The target, a bacterial DUF2199 domain-containing protein: MKCPHCNNELSELPLCYGSEAPYYFYTVPEEKRTELIRDFCVIDEQHFFIRGHIEIPIIDTDEKFIWSVWVSLSEENFLKSNELLHVEGRETEKPYFGWLSTELSIYPITTLSLKTMVHTQEVGAVPLIELEQTNHPLAVEQREGITMERVKEIAHLINHSL

The starting design, a 73-residue minibinder: MKVVLRVYRKNKSGEFKKLFRLRIPFSLLSDKNKVRTLWIDLDSPVKFKLTENNEVEFIIVPDDIKVIAEIER

Predicted complex (target, then binder):
């Protein structure tokens, strides 16, 4: 597969992209940043975040495109999610409300503060993040799916982003 | 009523630095004497419970962690 802009060979198209920390992480001094576990973050001693996946169906395939993102949680829901880290059967937990806290710059409308439901998955998997059904392009893509051509477009934008 | 947990971690010089504060309403702790777990690292749990006398009892605290519990109205 070749990139249509630089004509470089792409040996395999990655299906998972994302950020390493919540947006707020990058806006505060290093001494106010606290990472508890790879998938849990506390900022300024009082802002609580969990990592999860927004899965987007790829039309005409069995594959999914994945955004790895951060979602802010209430203190209560952060504790519940944290406490269940190693608990088998946790996937029966009711979803948690949260706000999307990752900026996905390829979208023309900010992705910050989109409303989500956080669905706990089995031990060893990050939660699945379900966006509120709005007209935001990311929310539309999650519920309708995207084409493989859209996946290639996204990969191009990310790999050649300025 | 709430339980306020203030969590600190010992740095390389041996000083305890603030990590975070967690405010847990009593409604989440209604099952008194049930052991609750807060994971600081993958293998470093803090285990505690709210007793029938509304006191916080710590069962496990990692050596590099200090936790201070307060009851708040």
């Amino acid at each position: 597969m070749k990139c249509p802009h630089c004509n470089n060979e792409l040996s395999e198209l990655p299906l998972c992209y994302g950020s390493e920390a919540p947006y707020y992480f990058y806006t505060v001094p290093e001494e106010k940043r606290t990472e508890l576990i790879r998938d849990f973050c506390v900022i300024d001693e009082q802002h609580f975040f969990i990592r999860g996946h927004i899965e987007i169906p790829i039309i005409d395939t069995d594959e999914k495109f994945i955004w790895s993102v951060w979602v802010s949680l209430s203190e209560e829901n952060f504790l519940k999610s944290n406490e269940l880290l190693h608990v088998e059967g946790r996937e029966t937990e009711k979803p948690y409300f949260g706000w999307l806290s990752t900026e996905l710059s390829i979208y023309p409308i900010t992705t910050l503060s989109l409303k989500t439901m956080v669905h706990t998955q089995e031990v060893g998997a990050v939660p699945l993040i379900e966006l509120e059904q709005t007209n935001h392009p990311l929310a539309v893509e999650q519920r309708e799916g995207i084409t493989m051509e859209r996946v290639k477009e996204i990969a191009h934008l990310i790999n050649h982003s300025l | 009523m709430k339980v306020v947990l203030r969590v600190y971690r010992k740095n390389k010089s041996g000083e305890f630095k603030k990590l975070f504060r967690l405010r847990i309403p009593f409604s989440l702790l209604s099952d008194k004497n049930k052991v609750r777990t807060l994971w600081i690292d993958l293998d470093s749990p803090v285990k505690f419970k709210l007793t029938e006398n509304n006191e916080v009892e710590f069962i496990i605290v990692p050596d590099d962690i200090k936790v201070i519990a307060e009851i708040e109205r």

The target site spans strand residues T34, L36, V42 and F48, helical residues E75, E76, L79, N82 and E83, and loop residues I37, E45, L85 and H86. The binder meets this partly hydrophobic, partly acidic surface with its second and third strands and adjoining loops. All structures and effects on binding are computed estimates, not measurements.

Step 1 makes F20L and R21K in the binder's second strand, where F20 rests on target L36, V42 and E45, and R21 pairs with the E45 backbone. Predicted affinity goes up, and the variant becomes the current lead. L20 retains target L36, while K21 lies against E45 without the backbone hydrogen bond. Smaller side chains may fit better, although neither mutation is isolated.

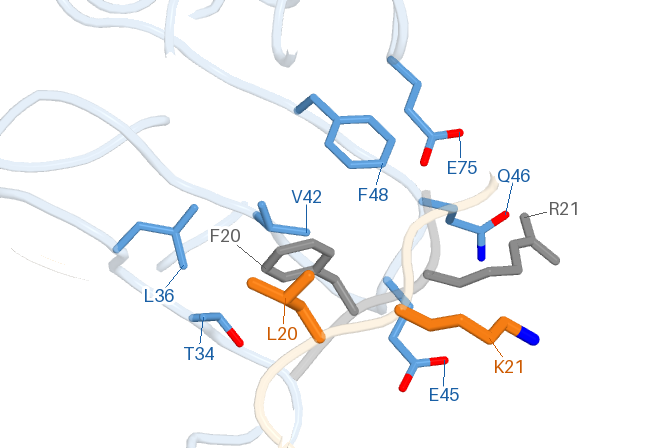
F20L and R21K (old side chains gray, new orange) with target residues (blue) including L36, V42 and E45. Throughout, dashed lines are the polar contacts of just the one model drawn; the discussion ignores those that don't recur across predictions.

Step 2 combines K21T, L28H, R36K and T37N. K21 touches target E45 and L28 target E76, while R36 forms a salt bridge and T37 a backbone hydrogen bond with target E83. Under these mutations, modelled affinity moves sharply downward. No reliable binding position emerges, so the cause is unclear, though disturbing both partners of E83 may contribute.

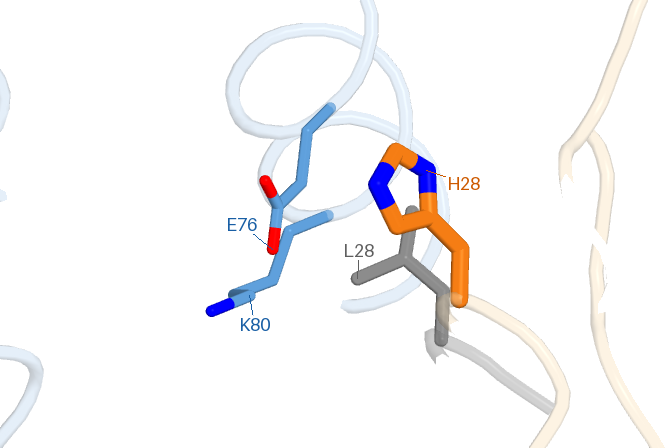
L28H with target E76 and K80.

Step 3 introduces L20F, K21A, I24L and W39L. The first three positions touch target L36, E45 and L79, respectively, and loop residue W39 covers target N82, E83, L85 and H86. Computed affinity turns out much lower. The binder cannot be placed with confidence, and losing the broad tryptophan ring is one possible reason.

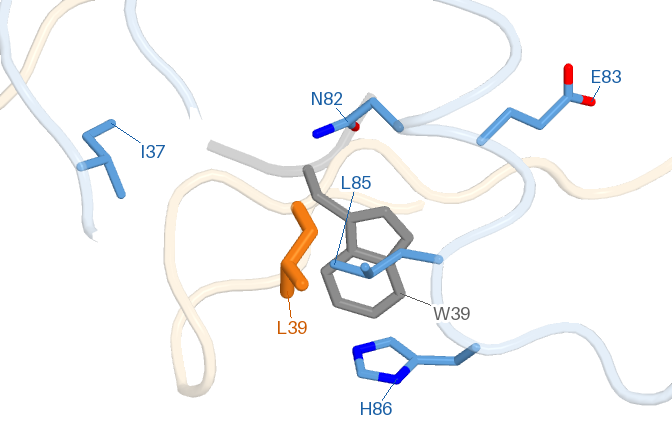
W39L with target N82, E83, L85 and H86.

Step 4 tests R23I alone, at a second-strand residue with a backbone hydrogen bond to target E75. The binder is predicted to underperform the current lead by a wide margin. The hydrogen bond survives, so contacts do not explain the drop. Positive charge near this acidic patch may matter in this background.

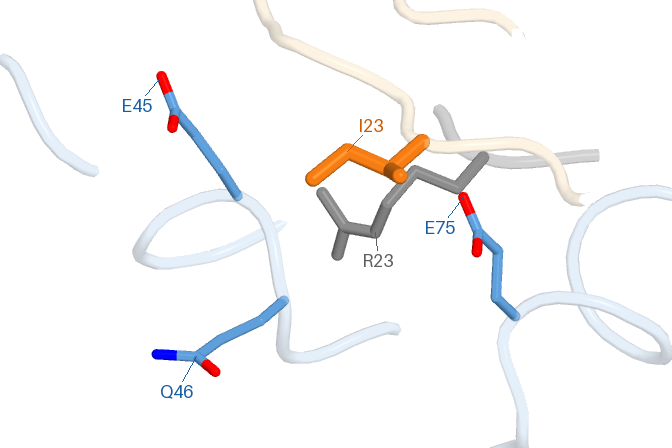
R23I with target E45, Q46 and E75.

Step 5 pairs K21Y with L28K, replacing residues that lie against target E45 and E76, respectively. The binder is expected to bind far less avidly. Both contacts persist, K28 adds a salt bridge to target E76, and binder L20 reaches target V42. These gains apparently cannot offset losing the charge at 21, the hydrophobic side chain at 28, or both.

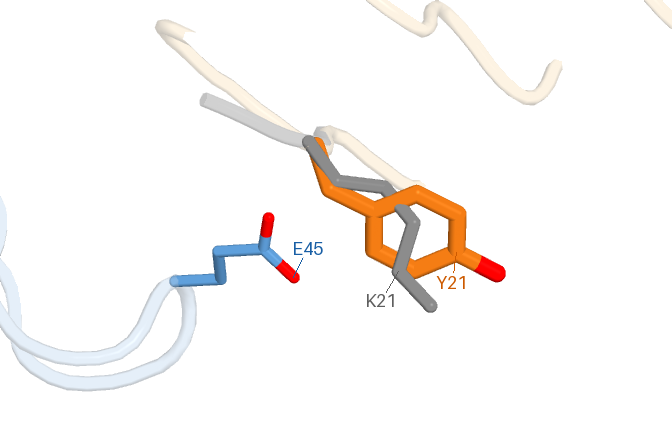
K21Y with target E45.

Step 6 makes R23K and W39H. R23 has its backbone hydrogen bond to target E75, and W39 has one to target N82 while covering E83, L85 and H86. Set against the current lead, the variant is a roughly equivalent binder in the prediction and is not adopted. H39 keeps most of these contacts, trading target H86 for I37, while K23 only grazes E75. Binder R36 loses its salt bridge to target E83, and binder L42 its hydrogen bond to H86. A smaller aromatic ring may suffice at 39.

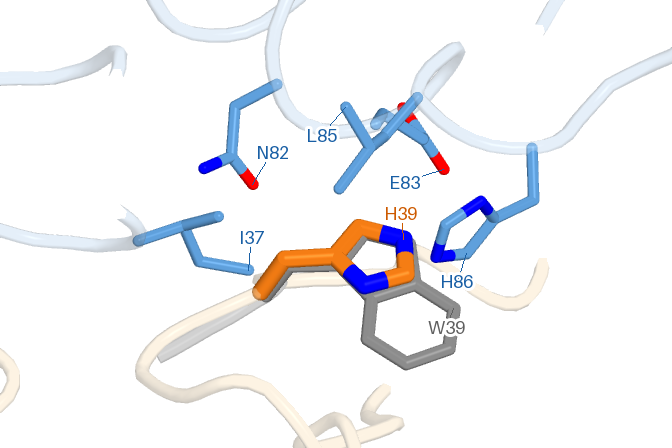
W39H with target I37, N82, E83, L85 and H86.

Step 7 introduces L38I in the third strand and D41E in the following loop. L38 lightly touches target L79 and N82, and D41 grazes target I37. Predicted affinity goes down. Both new residues remain peripheral. Binder L42 gains contact with target R38, F40 and L85, but binder K18 loses a salt bridge to target E45. These mixed changes give no clear explanation.

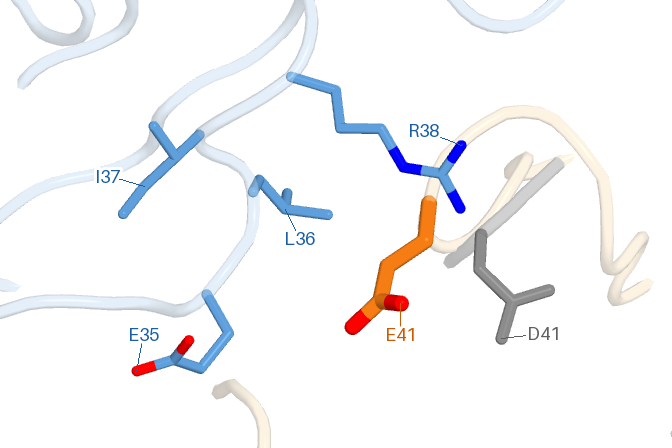
D41E with target E35, L36, I37 and R38.

Step 8 tests K17E, reversing the charge of a second-strand residue without stable target contact. Under K17E, modelled affinity moves upward, and the mutation is carried forward. E17 also stays off the target, while binder L20 gains target V42, suggesting an indirect adjustment of the strand. The salt bridge from binder K18 to target E45 disappears here too, so it seems dispensable.

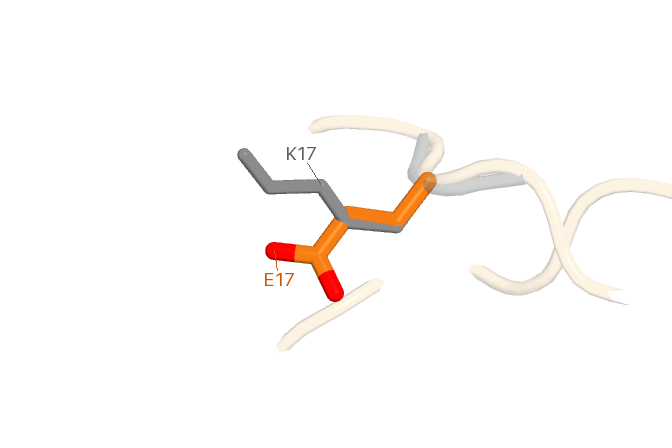
K17E, with the old binder superposed on the new pose and no target residue near enough to draw.

Step 9 combines L19M, K21L, L28H and I40T. L19 skims target T34 and E35, K21 touches target E45, L28 rests on target E75 and E76, and I40 skims target L36 and I37. Computed affinity turns out far lower. Yet M19 gains a backbone hydrogen bond to target T34, H28 hydrogen-bonds to target E76, and binder L22 meets target F48 and E75. Binder L20 leaves T34, but the contacts hardly explain so large a loss. As in step 5, replacing K21 and L28 may be costly.

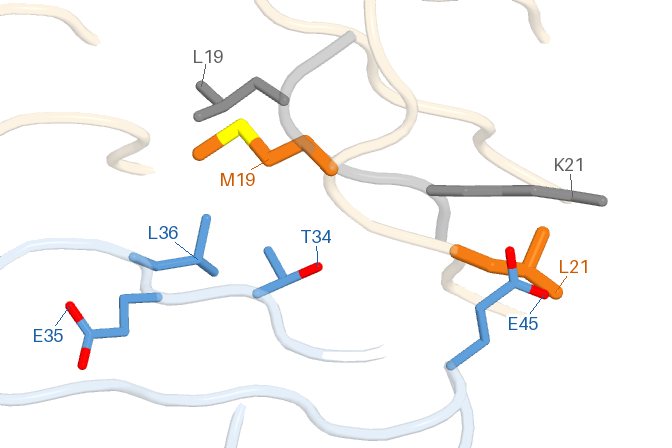
L19M and K21L with target T34, E35, L36 and E45.

Step 10 makes K21F, R23A, P25A and D41L. K21 lies against target E45, whereas the others make only glancing contacts: R23 with target E45 and E75, P25 with E75, and D41 with target I37. The binder is predicted to greatly underperform the current lead. It docks differently, with F21 on target C16. Removing two positive charges may weaken its preference for the acidic site.

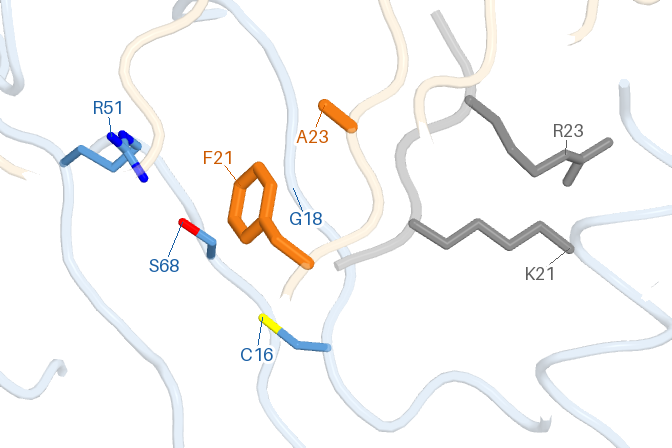
K21F and R23A with target C16, G18, R51 and S68, the old binder superposed on the new pose.

Step 11 introduces V7I, E15K, R23I and I60S. R23 grazes target E45 and E75, and the other three strand positions have no lasting target contact. The binder is expected to bind more avidly and becomes the current lead. I23 remains marginal, while binder L22 gains target F48, and binder L42 gains target I37 but loses its hydrogen bond to H86. Improved hydrophobic packing may be responsible, though no single mutation can be credited. R23I, harmful in step 4, may be tolerated because position 23 has already drawn away from E75, or because the other mutations compensate.

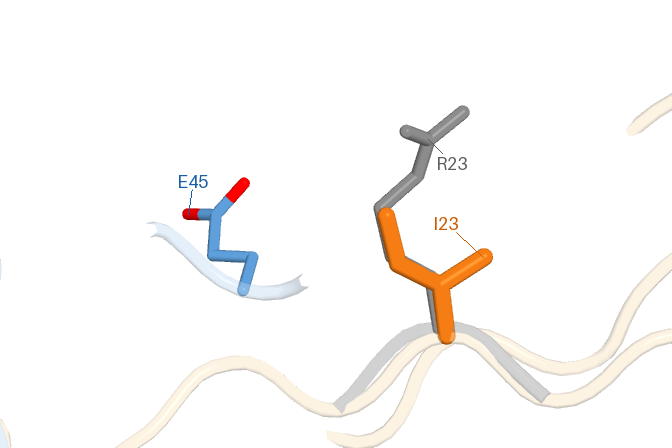
R23I with target E45.

Step 12 tests L19S, where the leucine rests on target T34 and forms a backbone hydrogen bond with it. Set against the current lead, the variant is a weaker predicted binder. S19 hydrogen-bonds to target E35 instead, apparently a poor exchange for both interactions with T34.

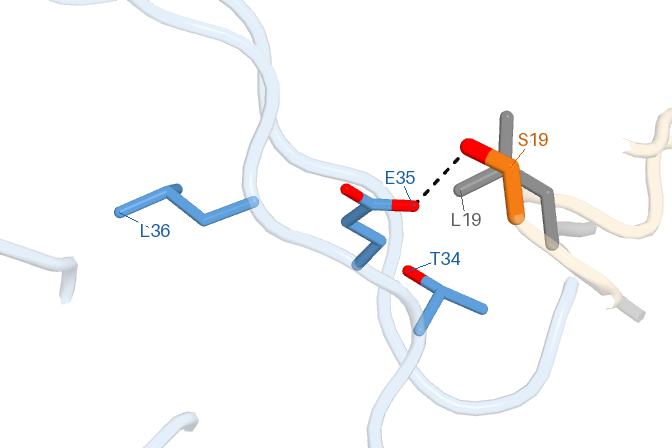
L19S with target T34, E35 and L36.

Step 13 pairs L22W with L38A. L22 sits against target F48, and L38 brushes target L79 and N82. Predicted affinity goes down steeply, and no dependable complex emerges. Tryptophan may be too bulky beside F48, or alanine may leave a gap in the binder's own packing.

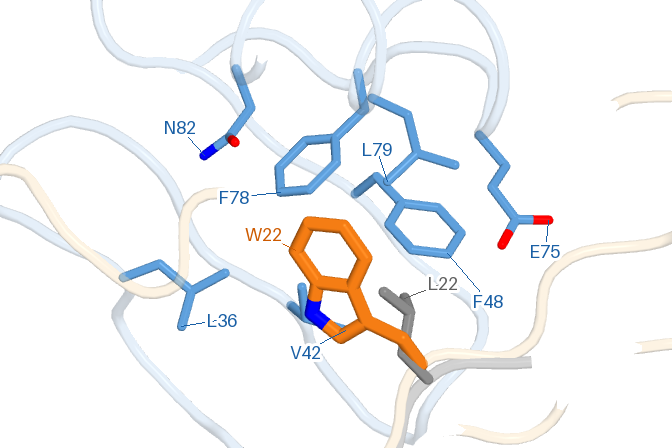
L22W superposed on the earlier pose, with target residues including V42, F48, F78 and L79.

Step 14 makes I40V in a loop residue whose backbone hydrogen-bonds to that of target I37. Modelled affinity essentially does not move, and the current lead is retained. V40 only skims target L36 and I37, suggesting that the hydrogen bond contributes little.

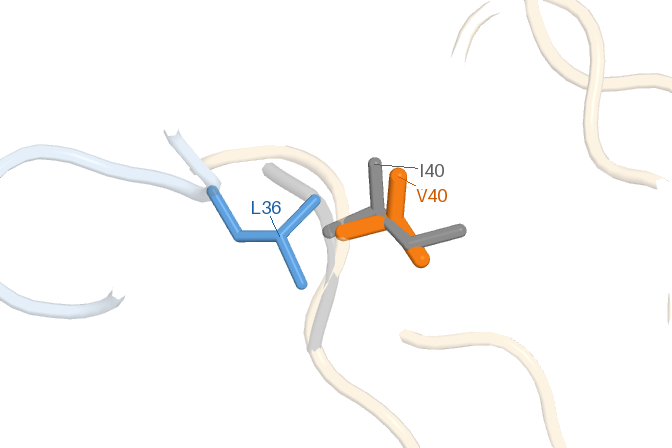
I40V with target L36.

Step 15 combines L20M, I23Y, V35N and W39Q. L20 contacts target T34, L36 and V42, and W39 covers target N82, L85 and H86. I23 grazes target E45 and E75, and V35 target E83. Computed affinity turns out much lower, with the binder's placement uncertain. Altering two hydrophobic anchors together is a plausible cause.

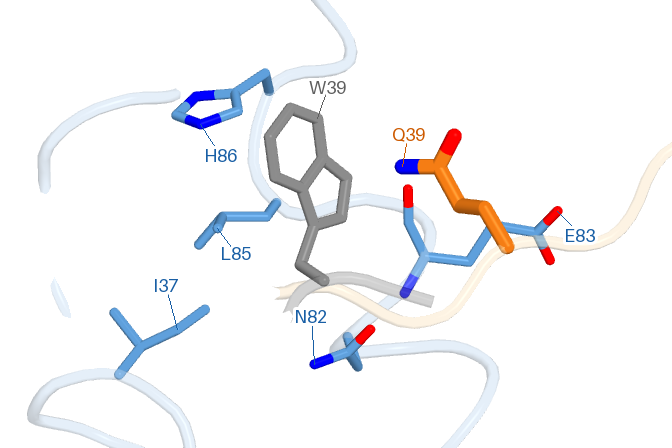
W39Q superposed on the earlier pose, with target N82, L85 and H86.

Step 16 introduces L28S and W39R. L28 rests on target E75 and E76, and W39 on target N82, L85 and H86. The binder is predicted to fall far short of the current lead and has no well-defined docking position. Neither a small polar residue nor a flexible charged one seems likely to reproduce the lost packing.

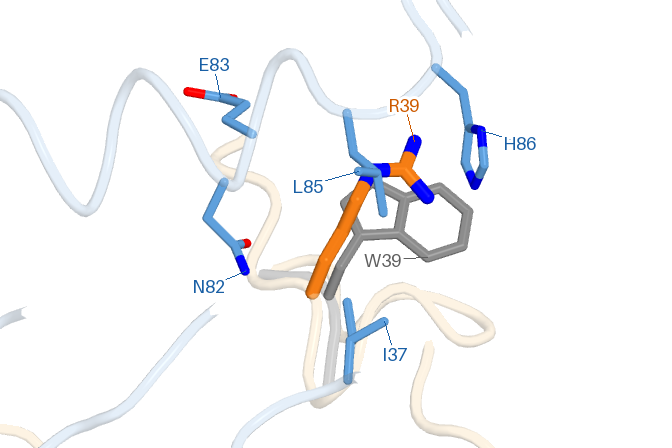
W39R superposed on the earlier pose, with target N82, E83, L85 and H86.

The best design comes from step 11 and carries V7I, E15K, K17E, F20L, R21K, R23I and I60S. It has a confidently modelled interface and is predicted to bind far better than the starting design.

Its sequence: MKVVLRIYRKNKSGKFEKLLKLIIPFSLLSDKNKVRTLWIDLDSPVKFKLTENNEVEFISVPDDIKVIAEIER

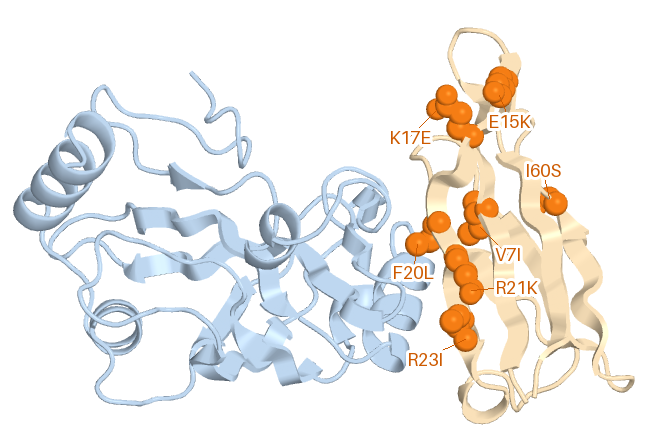
The final complex, with the target pale blue, the binder pale orange and mutated side chains as orange spheres.

The predictions favor a second strand with medium-sized hydrophobic side chains: binder L19 on target T34, L20 on target T34, L36 and V42, L22 on target F48, and I24 on target L79. They also favor lysine at binder position 21 beside target E45, leucine at 28 against target E75 and E76, and an aromatic ring at 39 over target N82 and L85. Binder T37 on target E83, and binder I40 and L42 on target I37, complete the interface, with valine tolerated at 40. Most of these preferences are inferred from combined mutations, although that for L19 is tested alone.

The predictions disfavor serine at 19, and variants with an uncharged residue at 21, tryptophan at 22, a polar residue at 28 or no ring at 39. Extra salt bridges and hydrogen bonds to the target's glutamates do not reliably improve predicted binding. Peripheral binder positions still matter: glutamate is favored at 17, and the suitability of isoleucine at 23 appears to depend on the surrounding sequence.